# Reshaping a minibinder against a Lachnospiraceae phage tail protein

The surface covered by this 88-residue minibinder belongs to a phage tail protein from Lachnospiraceae, of which the sequence below may be one domain. Short helices and loops form a patch of aromatic and aliphatic side chains, accompanied by two aspartates. All structures and binding outcomes described here were computed, and none was measured.

Target sequence: MAKVYKTKSGDTWDIVAKEVYGDELYTSFLMGNNQKYLDYFIFPEGLLLEIQDKPDNDDDFLPDWRR

Starting binder: SDEELIEGAEAVLEAFKSISDDPDIAEKFESLFKEAIKNGVSPRSALRMLVIKAQLLIERMIEQGGDIDEEKAKEAEDFLADLLESLQ

Computed backbone of the complex, before any changes:
Amino acid sequence: MAKVYKTKSGDTWDIVAKEVYGDELYTSFLMGNNQKYLDYFIFPEGLLLEIQDKPDNDDDFLPDWRR
Amino acid sequence: SDEELIEGAEAVLEAFKSISDDPDIAEKFESLFKEAIKNGVSPRSALRMLVIKAQLLIERMIEQGGDIDEEKAKEAEDFLADLLESLQ
């Protein structure tokens, strides 16, 4: 099942990405999976964001530059 | 610098205006960016979120097909991708 993150007042997309994925580089992934909330840059408390597992190839992140 | 990041936001707005006739969307982008800055979000973070929102909207417009100018959409996507890379 997909996990759910309940926002805290003052959260931003990149703060949440850091919190749930450990890396702000996942901000695009988080926003892409929660497009109904794109009118928020700063979240109020209590929104439920869908937290999908990292992309399928994140364990094999190197396909295009392998030589 | 903060001035360069604010100029970047203006460039994102202009790039989106080149491919969209909807003035309410551009106004919303500007409002979100300015509100974030006013509430203490760093200019870099605000611009990153603005660029990502623009990328997602353009992708949706391309998927819908129809009236979008594909050459201008491609130019905007290339610009936004380069800008986002500079913010990482």

In the starting model, binder helix 2 lay against the target loop carrying Asp39, Phe41 and Ile42. Helix 3 touched that loop too, and covered target Trp13, Asp14 and Met31. Each variant was compared with the baseline, the best design up to that point. Residues belong to the binder unless labelled as the target's.

## Helices 2 and 3 around target Phe41

The variant combining Lys17His, Leu32Arg, Ile52Leu and Lys72Asp showed a large loss in predicted affinity. On helix 2, Arg32 added a salt bridge and a backbone hydrogen bond to target Asp39, while Lys53 lost its own bridge to that aspartate. On helix 3, Leu52 kept target Thr27 and Met31 but no longer reached Ser28. Positions 17 and 72, on helices 1 and 4, made no lasting contact. Competition for the aspartate or a poorer fit at 52 may have contributed.

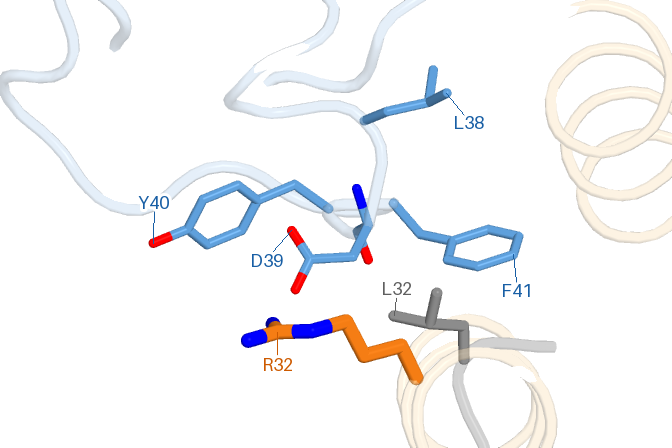
Leu32Arg near target Leu38, Asp39, Tyr40 and Phe41, with the old side chain gray, the new one orange and target residues blue. Throughout, dashed lines are the polar contacts of just the one model drawn; the discussion ignores those that don't recur across predictions.

Ala36Leu, on helix 2, was predicted to leave the binder holding the target less tightly. Alanine had touched target Phe41, and leucine also reached Ile42. However, Lys28 and Leu32 came away from target Asp39, and Lys53 lost its hydrogen bond to the backbone of target Leu38. The extra bulk may have disturbed the seating of its neighbours.

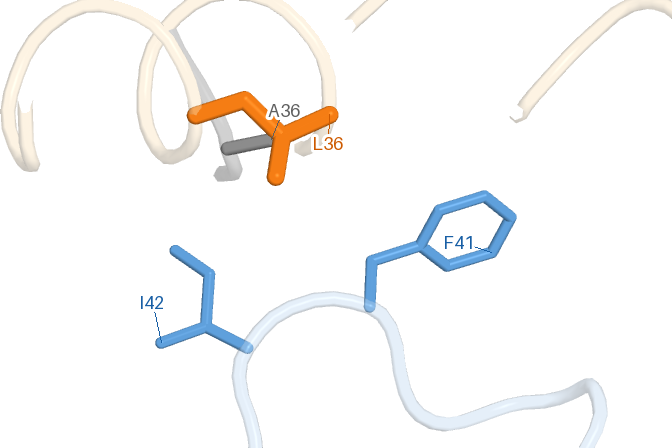
Ala36Leu beside target Phe41 and Ile42.

For Leu32Arg, Arg48Leu, Met49Phe and Ile52Lys together, predicted binding was sharply down. No reliable arrangement of the complex emerged, so only the old contacts offered clues. On helix 3, Arg48 had paired with target Asp14, Met49 had rested against target Thr12, Trp13 and Phe41, and Ile52 had covered target Met31. A missing charge at 48, a rigid ring at 49 and a buried charge at 52 were all plausible costs.

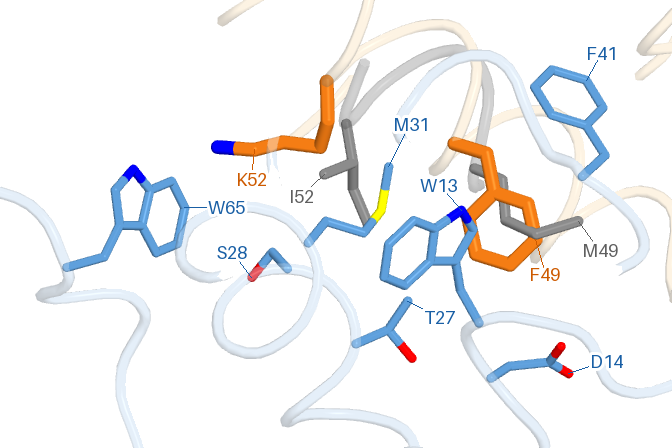
Met49Phe and Ile52Lys with target Trp13, Asp14, Thr27, Ser28, Met31, Phe41 and Trp65.

Under Lys28Arg, Leu32Lys, Met49Ile and Lys53Met, the modelled interface became neither clearly stronger nor weaker. Met53 exchanged lysine's polar bonds for packing against target Met31 and Leu38, while Arg28 on helix 2 took up a salt bridge with target Asp39. Lys32 kept leucine's partners, and Ile49 lost target Thr12. Gains and losses may have cancelled, and the starting design remained the baseline.

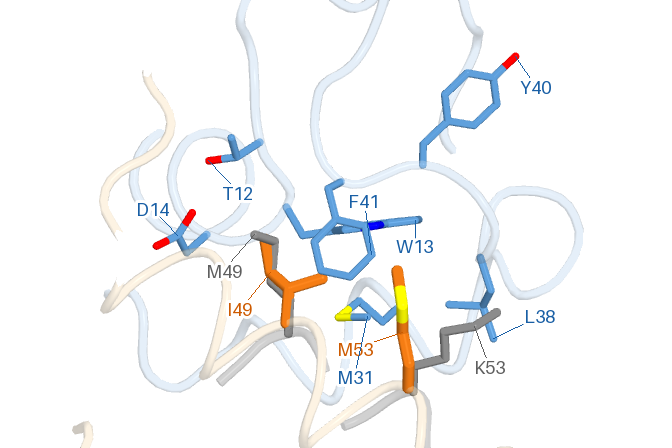
Met49Ile and Lys53Met among target Thr12, Trp13, Asp14, Met31, Leu38, Tyr40 and Phe41.

## The target's aspartates, Asp14 and Asp39

The Ser45Arg variant gained predicted affinity. Near the start of helix 3, serine had hydrogen-bonded to target Asp14. Arginine made a salt bridge there and a hydrogen bond to target Thr12, so its broad, charged guanidinium group probably helped by serving both partners. This variant became the baseline.

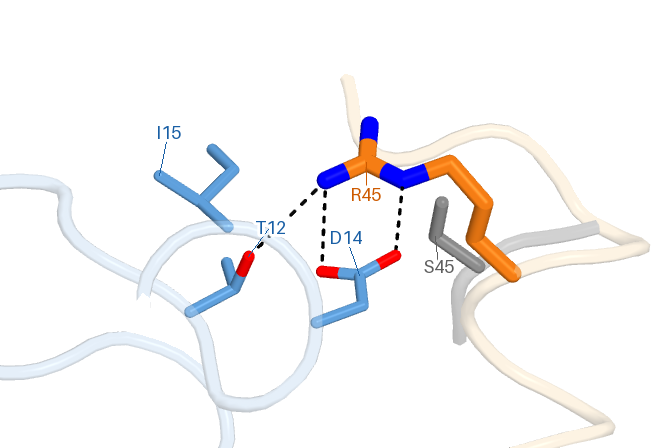
Ser45Arg beside target Thr12, Asp14 and Ile15.

Lys28Arg, this time alone, was expected to loosen binding. Lysine had simply leaned against target Asp39, whereas arginine added a salt bridge. Lys53 lost its bridge to the same carboxylate, however, and Leu32 lost a contact with target Tyr40. The new ion pair seemed to displace an existing one, and the substitution was dropped.

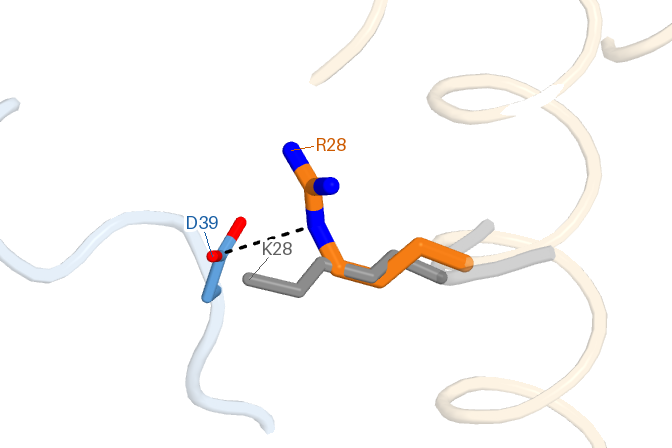
Lys28Arg beside target Asp39.

The prediction for Leu32Lys, Val51Thr, Lys53Ile and Ile62Val was that binding went up. In the middle of helix 3, Ile53 gave up lysine's bonds to target Leu38 and Asp39 and packed against target Met31 and Phe41. Lys32 touched only target Phe41, which Phe33 now met as well, and Phe29 reached target Leu38. Positions 51 and 62 stayed off the interface. A nonpolar residue at 53 plausibly suited its hydrophobic neighbours, although its effect was not isolated. All four substitutions were carried forward.

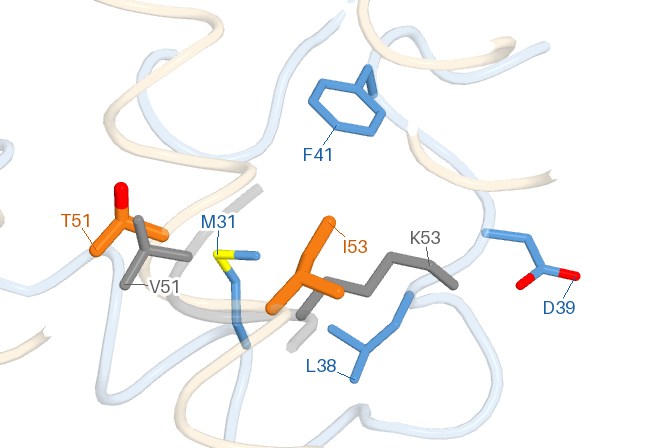
Lys53Ile and Val51Thr with target Met31, Leu38, Asp39 and Phe41.

## The hydrophobic surface from target Ile42 to Met31

Under Asn39Gln, at the end of helix 2, the computed interface was about as strong as before. Asparagine had only grazed target Ile42, and the longer glutamine settled against it, while Arg48 lost a salt bridge to target Asp14. The added reach brought no clear benefit, so Asn39 stayed.

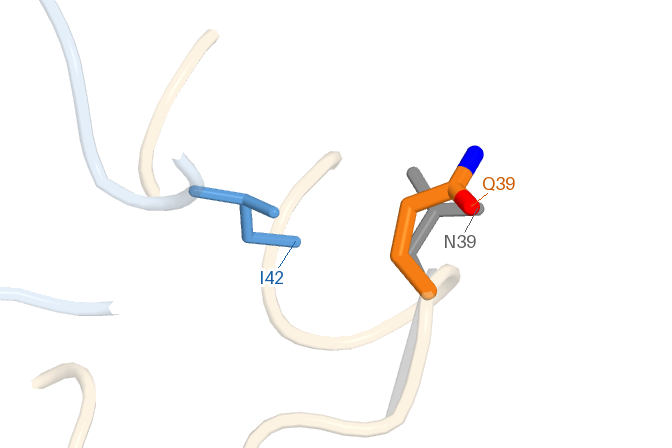
Asn39Gln beside target Ile42.

The variant with Phe29Lys, Arg45Ser, Ala46Trp and Ile52Leu suffered a large loss of predicted affinity. It could not be placed on the target with confidence. It removed Phe29's ring from target Leu38 and Asp39, undid the favourable arginine at 45, and changed the branching at 52. Tryptophan may also have been too large for position 46, where alanine had just brushed target Phe41.

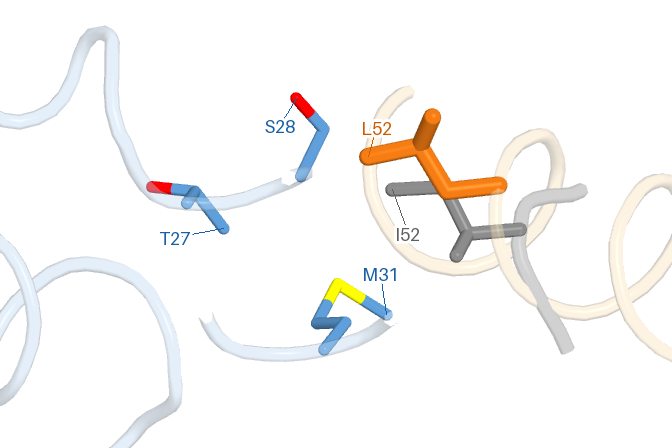
Ile52Leu with target Thr27, Ser28 and Met31.

Phe33Lys, Arg45Ala, Leu50His and Leu56Gln were predicted to leave the binder attached far less tightly. Again the bound arrangement was uncertain. Phe33 and Leu50 had both pressed on target Phe41, and Leu56 had spanned target Met31, Gly32, Gln35 and Leu38. Polar replacements probably suited these sites poorly, and alanine could not supply Arg45's bonds.

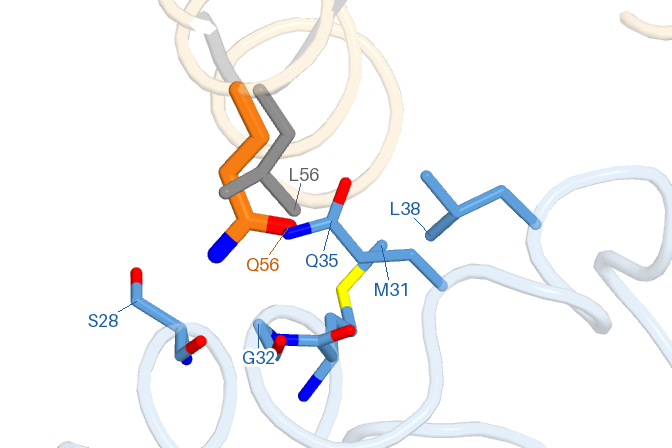
Leu56Gln, with the variant laid onto the earlier design's pose, near target Ser28, Met31, Gly32, Gln35 and Leu38.

For Phe29Ile, Phe33Trp, Val41Tyr and Glu85Arg, computed binding fell steeply. Ile29 lost phenylalanine's contacts with target Leu38 and Asp39. In the loop between helices 2 and 3, Tyr41 touched target Thr12 where valine had touched target Ile42, and Met49 lost that threonine. Trp33 stayed on target Phe41, and Arg85 on helix 4 had no steady partner. The larger rings may have fitted poorly, but no single cause was established.

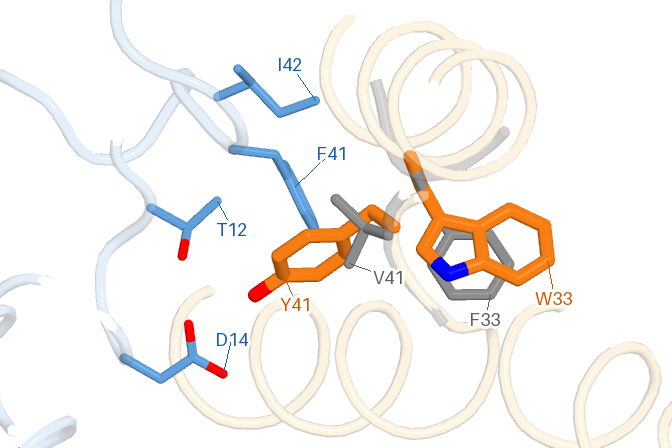
Val41Tyr and Phe33Trp near target Thr12, Asp14, Phe41 and Ile42.

## Along helix 3 and its flanks

Under Phe29Met, Leu57Arg, Glu59Lys and Arg60Gln, the predicted interface became stronger. Leu57, late in helix 3, had made no stable contact, but Arg57 lay against target Leu38 and formed a salt bridge with target Asp39. Met29 relinquished those same residues and only skimmed target Phe41. Lys59 made no steady contact, and position 60 stayed marginal to target Gln35. Elsewhere, Ile53 gained target Leu38 and Ala36 gained target Ile42, while Arg48 lost its bridge. Arg57 offered a plausible explanation, though it was not tested alone. All four substitutions entered the baseline.

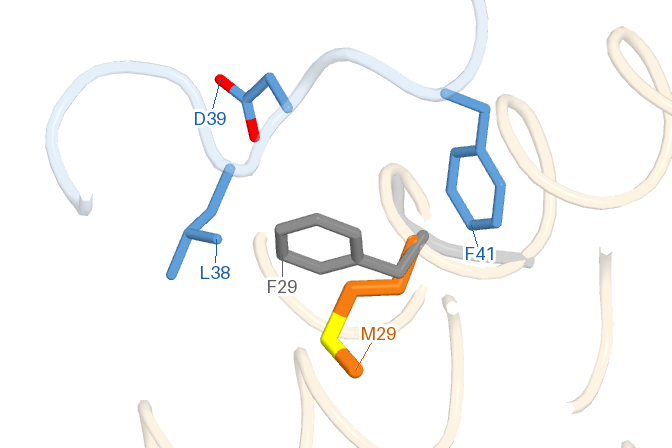
Phe29Met near target Leu38, Asp39 and Phe41.

The Arg45Lys variant lost predicted affinity. Lysine kept the salt bridge with target Asp14, and both it and Arg48 picked up target Glu24, but the hydrogen bond to target Thr12 disappeared. Because the charge was unchanged, arginine's shape and hydrogen bonding appeared to matter here, and Arg45 was retained.

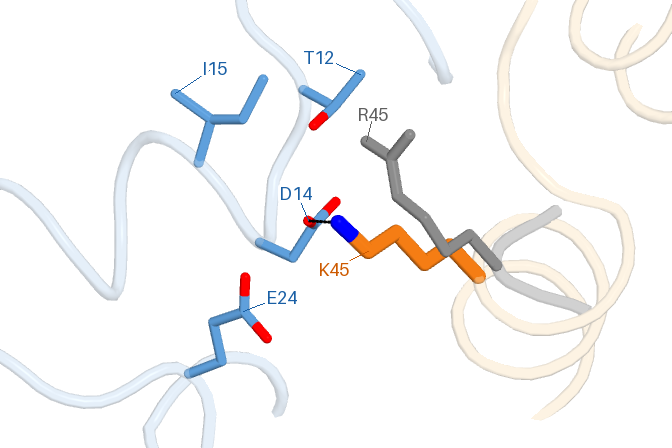
Arg45Lys with target Thr12, Asp14, Ile15 and Glu24.

Lys32Met, Phe33Met, Met49Leu and Arg57Asn were expected to leave binding much weaker. The short Asn57 reached neither target Leu38 nor Asp39, and Leu49 traded target Thr12 for Met31. Both new methionines touched target Phe41, but Ile53 lost target Leu38 and Leu56 lost target Gln35. A looser hold along this stretch of helix 3 may have contributed.

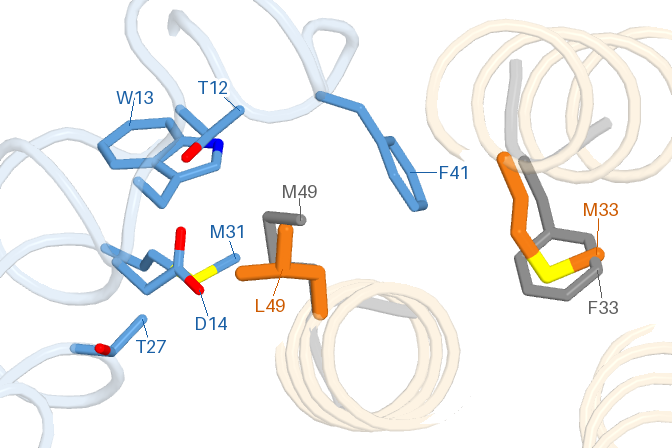
Met49Leu and Phe33Met among target Thr12, Trp13, Asp14, Thr27, Met31 and Phe41.

For Lys32Phe, Arg45Lys, Ile53Arg and Leu84Tyr, modelled binding was far down. The binder shifted on the target. Arg53 paired with target Asp39 and left the Met31, Leu38 and Phe41 cluster that isoleucine had covered, while Lys45 bridged to target Glu24 in place of Asp14. New contacts from Phe32 to target Tyr40, and from Tyr84 on helix 4 to target Trp65, apparently did not compensate.

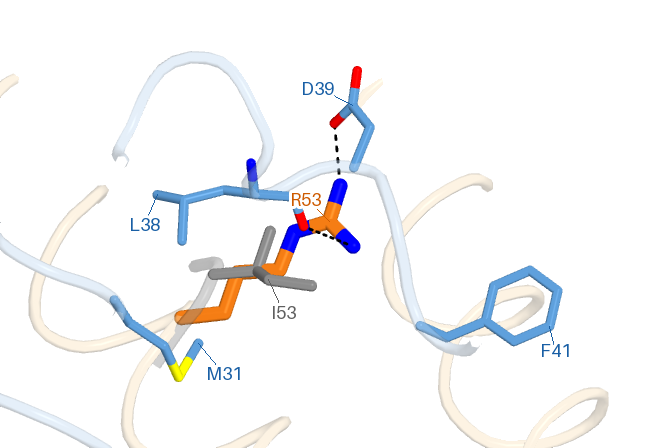
Ile53Arg near target Met31, Leu38, Asp39 and Phe41.

Under Ala36Ser, Leu50Phe, Arg57Phe and Leu84Tyr, the predicted interface became much weaker. Ser36 and Phe50 kept their predecessors' partners, and position 84 still only grazed target Ser28. Phe57 made none of arginine's contacts, Leu56 lost target Gln35, and the terminal Gln88 lost target Leu25. The result again fitted a useful role for Arg57, although polarity at 36 or bulk at 50 could also have mattered.

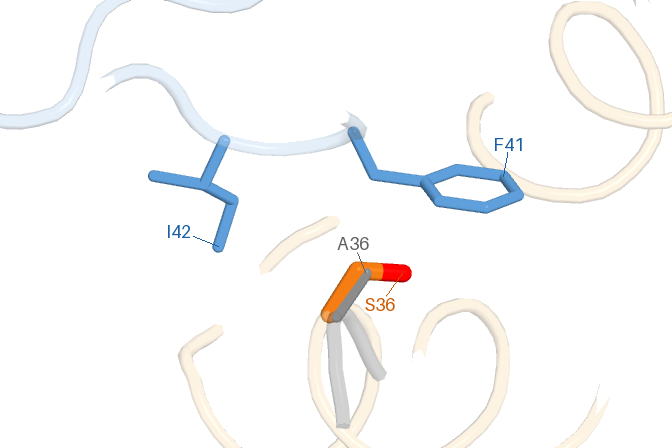
Ala36Ser beside target Phe41 and Ile42.

## The whole interface

The best design carried Phe29Met, Leu32Lys, Ser45Arg, Val51Thr, Lys53Ile, Leu57Arg, Glu59Lys, Arg60Gln and Ile62Val. It was predicted to bind far better than the starting design, with a confidently modelled interface.

Final binder: SDEELIEGAEAVLEAFKSISDDPDIAEKMESKFKEAIKNGVSPRRALRMLTIIAQLRIKQMVEQGGDIDEEKAKEAEDFLADLLESLQ

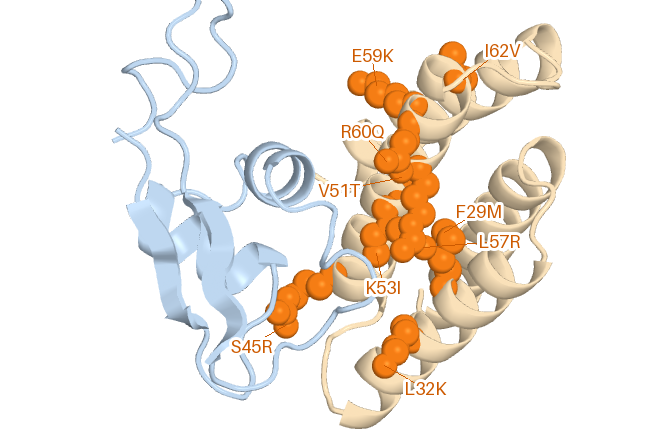
The whole final complex, with the target pale blue, the binder pale orange and side chains that differ from the start as orange spheres.

The predictions favoured a hydrophobic centre on helix 3. Met49, Leu50, Ile52, Ile53 and Leu56 together covered target Trp13, Met31, Leu38 and Phe41. Beside them, Lys32, Phe33, a small Ala36 and Val41 enclosed target Phe41 and Ile42. Positive side chains were favoured on either flank: arginine at 45 for target Thr12 and Asp14, and Lys28 and Arg57 for target Asp39. Only the gain from Arg45 was shown in isolation.

The predictions disfavoured leucine at 36, lysine in place of Arg45, and arginine at 28 while Lys53 already held target Asp39. Combined substitutions also suggested avoiding polar or charged replacements in the hydrophobic centre, larger rings around it, and the removal of Ile52 or Arg57. An added contact was no guarantee of better predicted binding, so each is best weighed against the contacts it displaces.